# Editing a minibinder against a DNA repair methyltransferase

The target was methylated-DNA--[protein]-cysteine S-methyltransferase from an unclassified Cenarchaeum. The site combined several helices with neighboring loops, presenting both hydrophobic and charged side chains.

Target sequence: MNNAERVYKKLMEVPSGMVVSYGELARAAGMVNGSRAVGRIMSRNPYPGIVPCHRVIMSDGKLGGYGYGGTNVKANMLQKEGVPIEGNRVRDKTRIYYFPD

Starting minibinder, 94 residues: MEEEIEKILELELKENADKEKPLIEQIVRMYKIVGIIREHLIQFKDEEGKIQFVFVKLLEYDEEEKKGALKVKAEDEEIFEAFKEYLEKNYEIL

Structure prediction before any mutation:
């Protein structure tokens, strides 16, 4: 299983209604200093919606980019999943998902 | 706000399916890699080019017959019908 597949697998564990940081996803996928690499993997995701790259956000709560229609589409998808969005940011810290080890 | 539509569609992949990656086959390909089936929020374009969303979950898949059962949740009937038209590019609805 390559790095992209490990990232896809971990990301699919993040439930609808939750979001995860690039850094936490990288950590859970076993990638050393992997936040940038996760970003590149997400930008190349050939399975949007199936692999929920819209649930991956920056550690400070900013949504970041979304290659399938931009940040506004990402915000809309998160809102449809019940995640409150304010100013292109997730401010509700209870929505932040952390993987059990 | 209109009532949510939730229905199960039984689908068979067309012999002349588009070279684009059909939805069920993408879900199955990811399942073969990671072993997980989930409800997915799917973005699609309707025939007017408008971005729409539905939730889907693959309930059954027969790889030999290329048939599957897909649970679809849409915000209203209009979006549900648009998604059926989107699926009909690659599938017969049984």
């Amino acid at each position: 299983m390559n790095n992209a597949e490990r990232v896809y697998k971990k990301l699919m564990e993040v439930p609808s209604g939750m979001v995860v940081s690039y850094g936490e996803l990288a950590r859970a996928a076993g990638m050393v200093n992997g936040s940038r690499a996760v970003g590149r993997i997400m930008s190349r995701n050939p399975y949007p919606g199936i692999v929920p790259c819209h649930r991956v956000i920056m550690s400070d709560g900013k949504l970041g980019g979304y290659g399938y229609g931009g940040t506004n589409v990402k915000a809309n998808m998160l809102q449809k999943e019940g995640v409150p969005i304010e100013g292109n940011r997730v401010r509700d810290k209870t929505r932040i998902y952390y993987f059990p080890d | 706000m209109e009532e949510e539509i939730e229905k199960i569609l039984e689908l068979e992949l067309k012999e002349n399916a588009d070279k684009e990656k059909p939805l069920i086959e993408q879900i199955v390909r990811m399942y073969k890699i990671v072993g997980i089936i989930r409800e997915h929020l799917i973005q699609f374009k309707d025939e007017e080019g408008k971005i729409q969303f539905v939730f889907v979950k693959l309930l059954e898949y027969d790889e030999e017959e290329k048939k599957g059962a897909l649970k679809v949740k849409a915000e209203d009937e209009e979006i549900f019908e648009a998604f059926k038209e989107y699926l009909e590019k690659n599938y017969e609805i049984l």

Initially, the binder's first helix lay against target E5, Y8, K9 and M12 and loop residues Y47, I50 and V51. Its second and third strands reached from target G49 and Y68 to helical residues V73, M77, K80 and E81. All structures and outcomes here were computed, not measured in experiments. Each round started from the baseline, meaning the best design so far.

## 1. R29M

R29M left predicted binding about the same, so the baseline stayed. Arginine and methionine at this helix position both rested against target Y47, suggesting that the long nonpolar stem they share was enough for that contact.

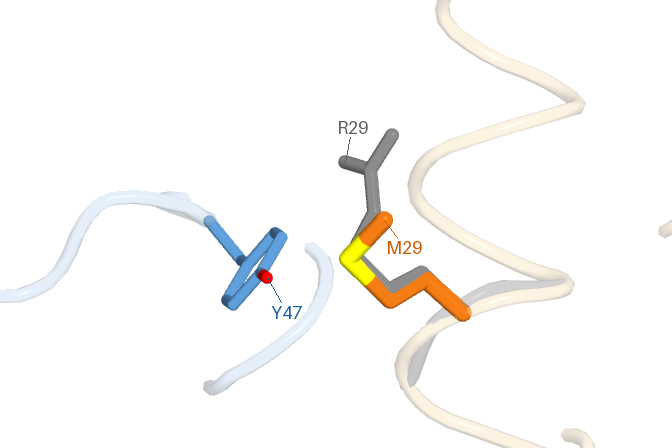
R29M beside target Y47, with the old side chain gray, the new one orange and the target blue. These views use one predicted model apiece and draw its polar contacts as dashes; the discussion ignores those that don't recur across predictions.

## 2. I27W+I36Y

I27W+I36Y gave a large predicted loss and was dropped. Binder I27 in the helix had touched target I50, while I36 in the following loop had touched target M12. The variant could not be placed reliably on the target. Either aromatic ring may have been too bulky, but there were no dependable contacts to check.

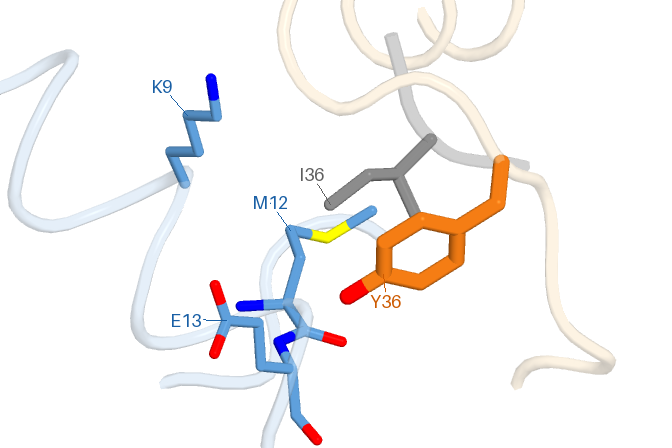
I36Y with target K9, M12 and E13.

## 3. F53L+F55Y

The predicted effect of F53L+F55Y was neutral, and neither edit was kept. On the third strand, the smaller L53 retained target M77 and K80 but no longer reached V73. Y55 traded packing against target E81 for a hydrogen bond to the K80 backbone, and binder Q43 gained one to target Y66. The new polar contacts may have offset the lost packing.

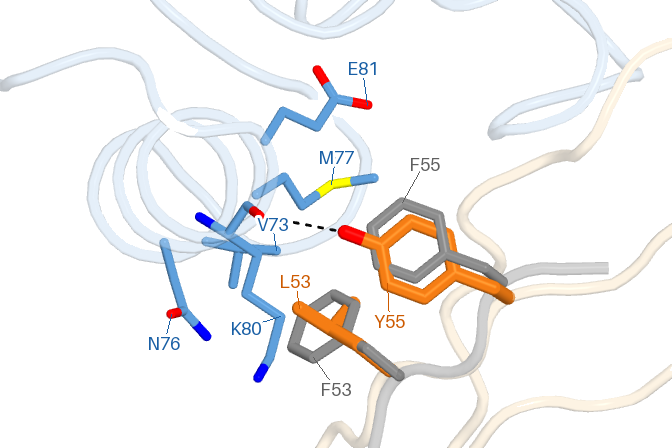
F53L+F55Y with target V73, N76, M77, K80 and E81.

## 4. V34A

V34A made little difference to predicted affinity and was not adopted. Near the end of the helix, alanine met target K9 and M12 just as valine had. Binder L23 picked up target I50, and binder I36 and R38 reached target E13, without net benefit. Valine's extra methyl groups appeared dispensable.

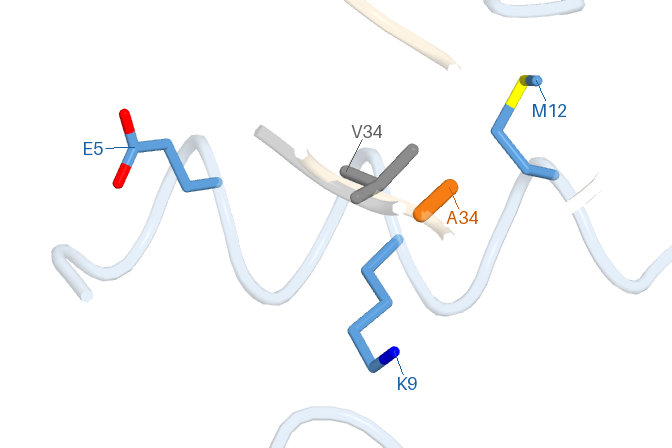
V34A with target E5, K9 and M12.

## 5. Q26V+M30L

Q26V+M30L was predicted to bind worse and was discarded. V26 kept target Y47 and added I50, but L30 held only M12, Y47 and I50, giving up methionine's contacts with Y8 and V51. Despite gains elsewhere, binder R29, I33 and I36 also lost their packing. The helix may have sat less snugly, though either edit could have been responsible.

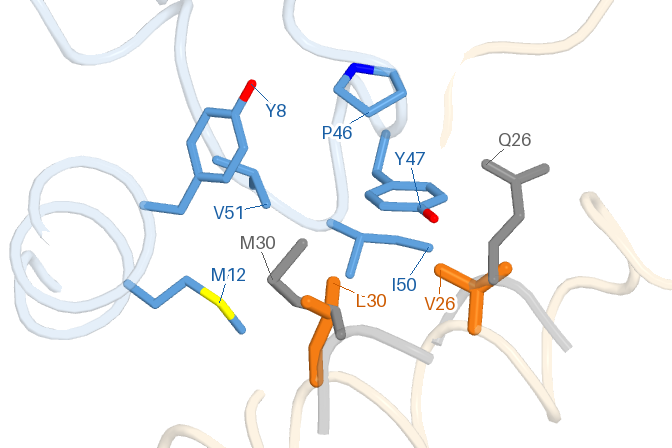
Q26V+M30L with target Y8, M12, P46, Y47, I50 and V51.

## 6. M30I

M30I produced a predicted gain and became the baseline. Isoleucine gave up target Y8 but stayed within the hydrophobic cluster of M12, Y47, I50 and V51. Since it gained no partners, fit was the likelier explanation: a compact, beta-branched side chain has less flexibility to lose on burial than methionine.

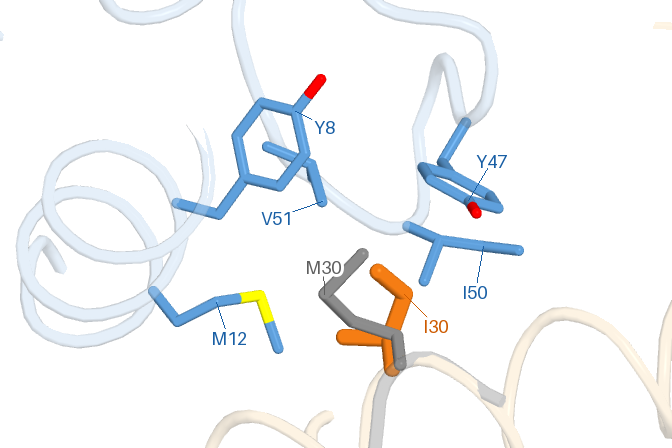
M30I with target Y8, M12, Y47, I50 and V51.

## 7. I30M+F53L

I30M+F53L was expected to reduce affinity, so I30 and F53 stayed. Methionine regained target Y8, while L53 exchanged target V73 for N76. Binder H40 lost its packing against target G49, and binder Q43 gained some against Y68. Given rounds 3 and 6, the return to methionine was the more probable cause.

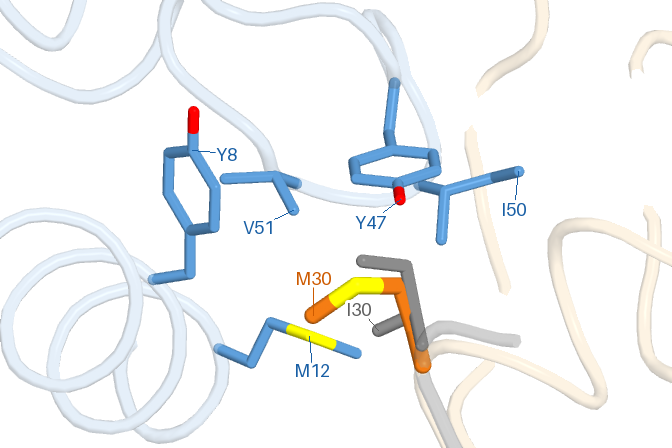
I30M with target Y8, M12, Y47, I50 and V51.

## 8. V34I+R38L

For V34I+R38L the predicted effect was negative, and the baseline held. I34 still met target K9 and M12, but L38 in the loop only grazed M12 and lost arginine's hydrogen bond to its backbone. Binder I33 and I36 lost packing, and H40 lost its bond to the target G49 backbone. Crowding at 34 or the missing arginine could have loosened this region.

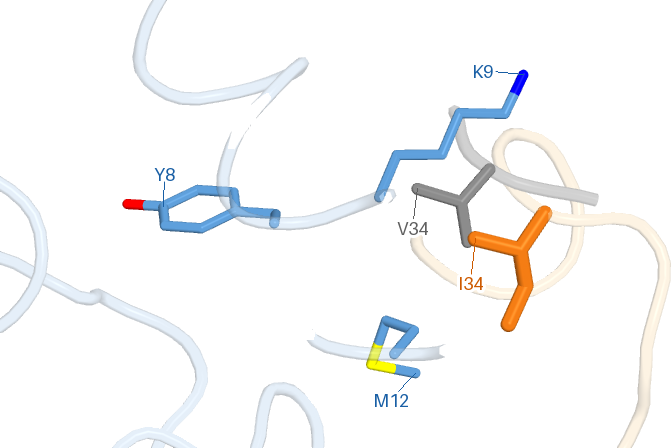
V34I with target Y8, K9 and M12.

## 9. Q43F+F53K

Q43F+F53K was predicted to bind far worse and was set aside. No trustworthy bound arrangement emerged. In the baseline, Q43 on the second strand had hydrogen-bonded to the target Y68 backbone, and F53 had covered target V73, M77 and K80. A phenylalanine side chain cannot make that bond, and lysine would bring positive charge near K80, so both edits were plausible causes.

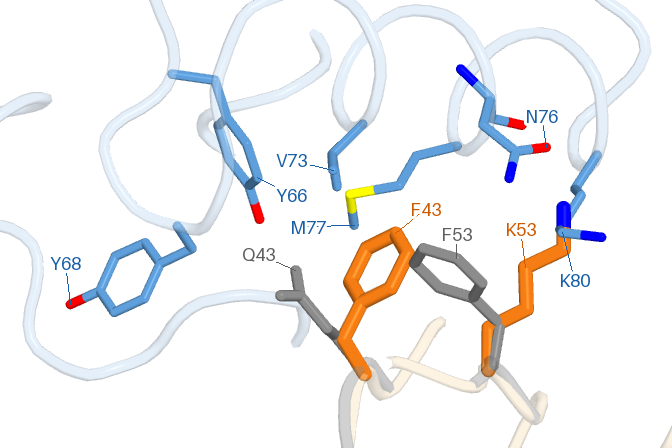
Q43F+F53K overlaid on the earlier design's pose, with target Y66, Y68, V73, N76, M77 and K80.

## 10. V34S+R38A

V34S+R38A was expected to enhance affinity, and both edits were carried forward. S34 kept target M12 but left K9, while A38 gave up the hydrogen bond to the M12 backbone. Binder I36 added target E13, and H40 lost packing against target G49. These contacts did not readily explain the gain, though they showed that the arginine's bond was not essential.

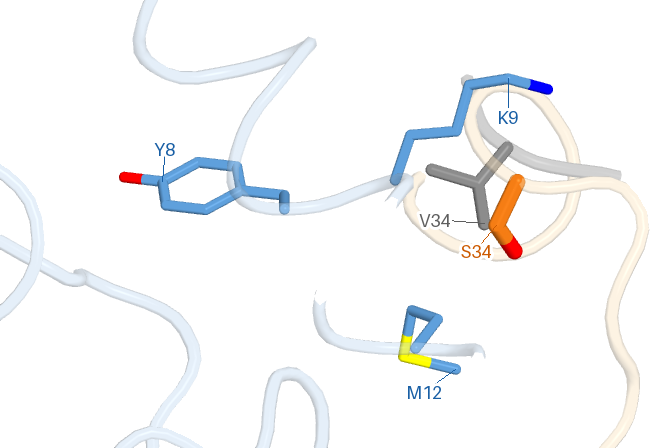
V34S with target Y8, K9 and M12.

## 11. L23F+I30M

A large predicted loss followed L23F+I30M, leaving the baseline unchanged. Binder L23 had rested on target I50, which the larger phenylalanine scarcely reached. M30 again added target Y8, and binder H40 lost its bond to the target G49 backbone. Together, the helix edits may have disturbed the fit around that target loop.

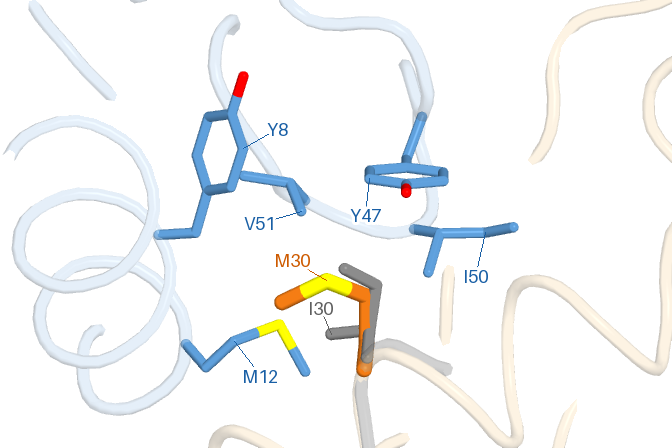
I30M with target Y8, M12, Y47, I50 and V51.

## 12. I27W+F53N

The predicted effect of I27W+F53N was strongly negative, and the pair was rejected. The modelled complex was too uncertain to read contacts from. Tryptophan might have crowded target I50, while a small polar asparagine would poorly replace the ring covering target V73, M77 and K80. As in round 2, the effect of I27W could not be separated from its partner's.

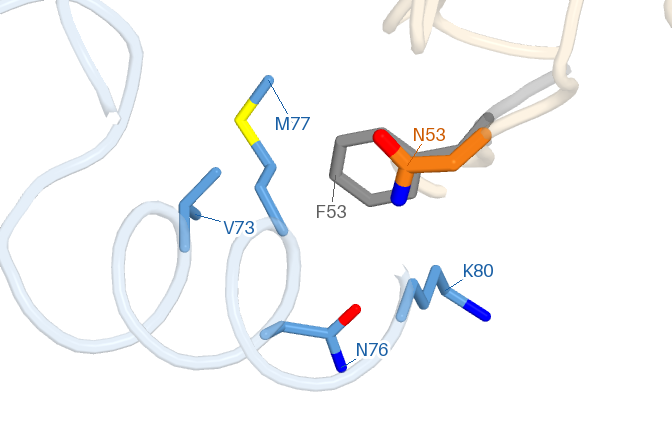
F53N with target V73, N76, M77 and K80.

## 13. R29I+E75K

R29I+E75K was predicted to bind worse and was not retained. I29 still leaned on target Y47 but lacked the hydrogen bond that R29 made to it in this baseline. In a binder loop, E75K removed the salt bridge to target K80, leaving no stable contact. Binder H40 also lost its bond to target G49, and F55 its packing against K80. Either edit's lost polar interaction could have mattered.

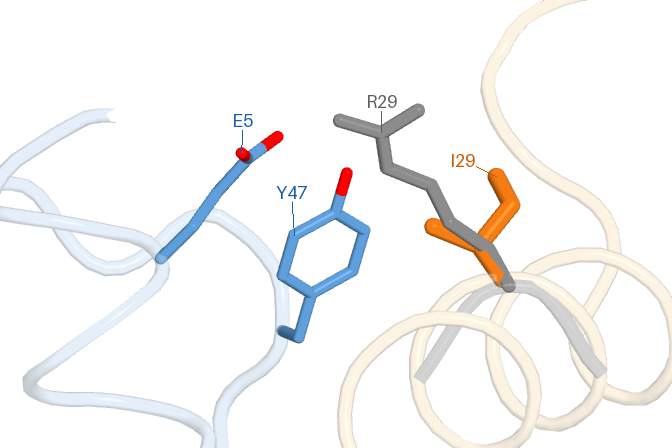
R29I with target E5 and Y47.

## 14. I30M

I30M alone brought a predicted loss, so isoleucine remained. Methionine reached target Y8 and kept Y47, I50 and V51, but this time lost M12. This reversal of round 6 supported the preference for isoleucine in a different background, and suggested that reaching Y8 was no substitute for fitting the cluster.

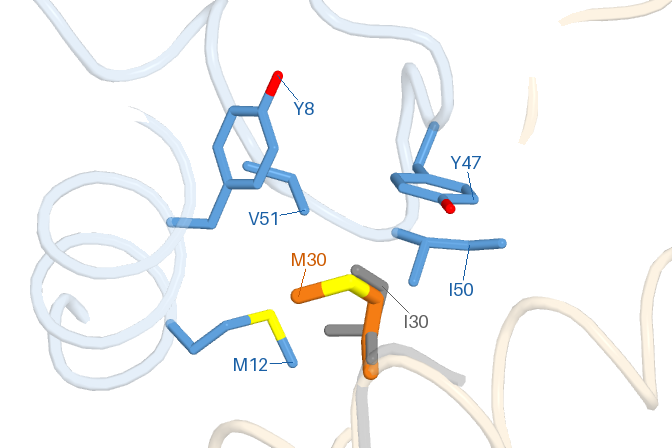
I30M with target Y8, M12, Y47, I50 and V51.

## 15. I33T+S34W

I33T+S34W was expected to reduce affinity sharply and was abandoned. The shorter T33 lost target E5, while W34 left target M12 to spread over E5, Y8 and K9. Binder I30 lost target V51, I36 lost E13, and R29 lost its hydrogen bond to Y47. The indole may have wedged the helix away, although threonine's share was unknown.

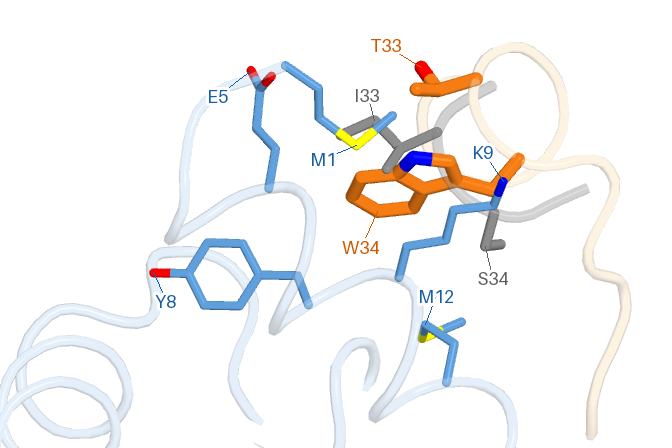
I33T+S34W with target M1, E5, Y8, K9 and M12.

## 16. I42A+I51W

I42A+I51W had a negative predicted effect, and the baseline stood. Both strand isoleucines had only brushed the target. A42 made no consistent contact, whereas W51 settled against target Y68 and G69. Binder S34 also gained target K9, and Q43 gained Y66. The contacts did not explain the loss, a reminder that a broader interface need not be a better one.

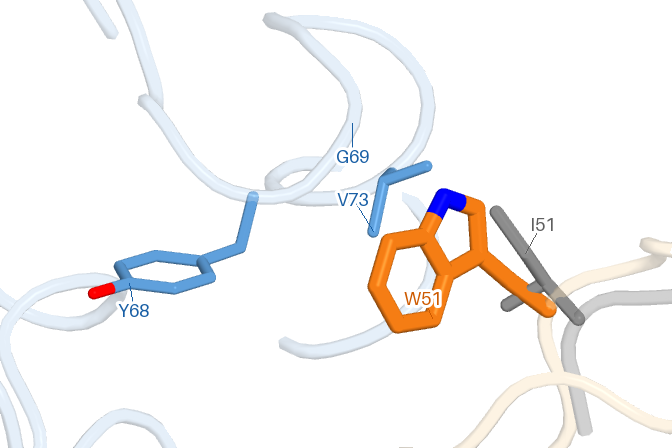
I51W with target Y68, G69 and V73.

## 17. Q26K+Q43P

Q26K+Q43P was predicted to bind better and became the baseline. In the helix, K26 kept target Y47 and I50 and added a hydrogen bond to the P46 backbone. P43 exchanged a bond to the target Y68 backbone for packing against P48, Y68 and M77, a largely nonpolar setting that plausibly suited its compact ring. Binder I51 gained target Y68, and F53 gained N76. Neither edit was tested alone.

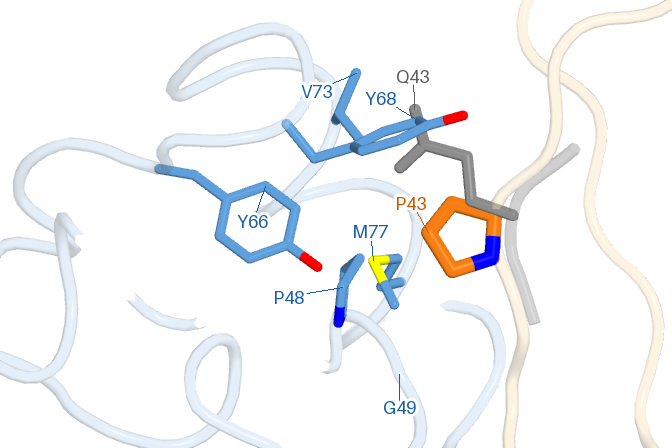
Q43P with target P48, G49, Y66, Y68, V73 and M77.

## 18. I30Y+L41T

I30Y+L41T led to a large predicted loss and was not kept. Y30 added target Y8, but binder R29, I33 and I36 lost packing, perhaps because the ring displaced the helix. On the second strand, T41 kept target M77 and hydrogen-bonded to E81, but lost leucine's packing against K80 and E81. Excess bulk at 30, reduced coverage at 41, or both could have been responsible.

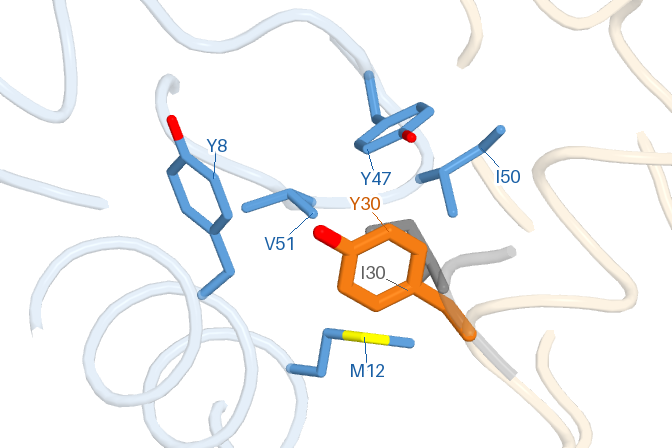
I30Y with target Y8, M12, Y47, I50 and V51.

## The resulting design

The best design came from round 17 and carried Q26K+M30I+V34S+R38A+Q43P. It was predicted to bind far better than the start, with a confidently modelled interface.

Final sequence: MEEEIEKILELELKENADKEKPLIEKIVRIYKISGIIAEHLIPFKDEEGKIQFVFVKLLEYDEEEKKGALKVKAEDEEIFEAFKEYLEKNYEIL

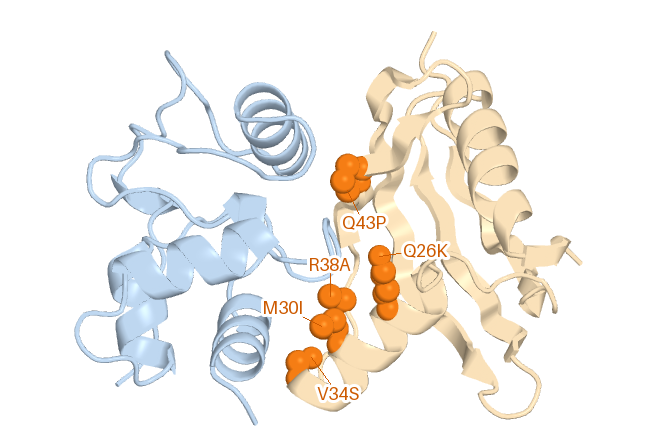
The whole final complex, with the target pale blue, the binder pale orange and side chains that differ from the start as orange spheres.

## What this target wants from a binder

The predictions favored a helix fitted closely to target M12, Y47, I50 and V51. The clearest preference was compact isoleucine at binder position 30, which outperformed methionine in both directions of the swap. Binder L23 and I27 supplied aliphatic packing against target I50, while R29 hydrogen-bonded to Y47 and formed a salt bridge with E5. Small residues at binder positions 34 and 38 were favored as a pair, as were lysine at 26 and proline at 43.

On the strands, the favored design used H40 to bond to the target G49 and I50 backbone. Hydrophobic L41, I51, F53 and F55 covered the target helix from V73 to E81, with binder E75 opposite target K80. These contacts were present in the final model, but none was tested by an isolated edit.

The predictions disfavored variants with aromatics at binder positions 23, 27, 30, 34, 36, 43 or 51, polar replacements at 41 or 53, or a reversed charge at 75. All of those came in paired edits, so they are cautions rather than individual verdicts. Overall, close fit appeared to count for more than added bulk.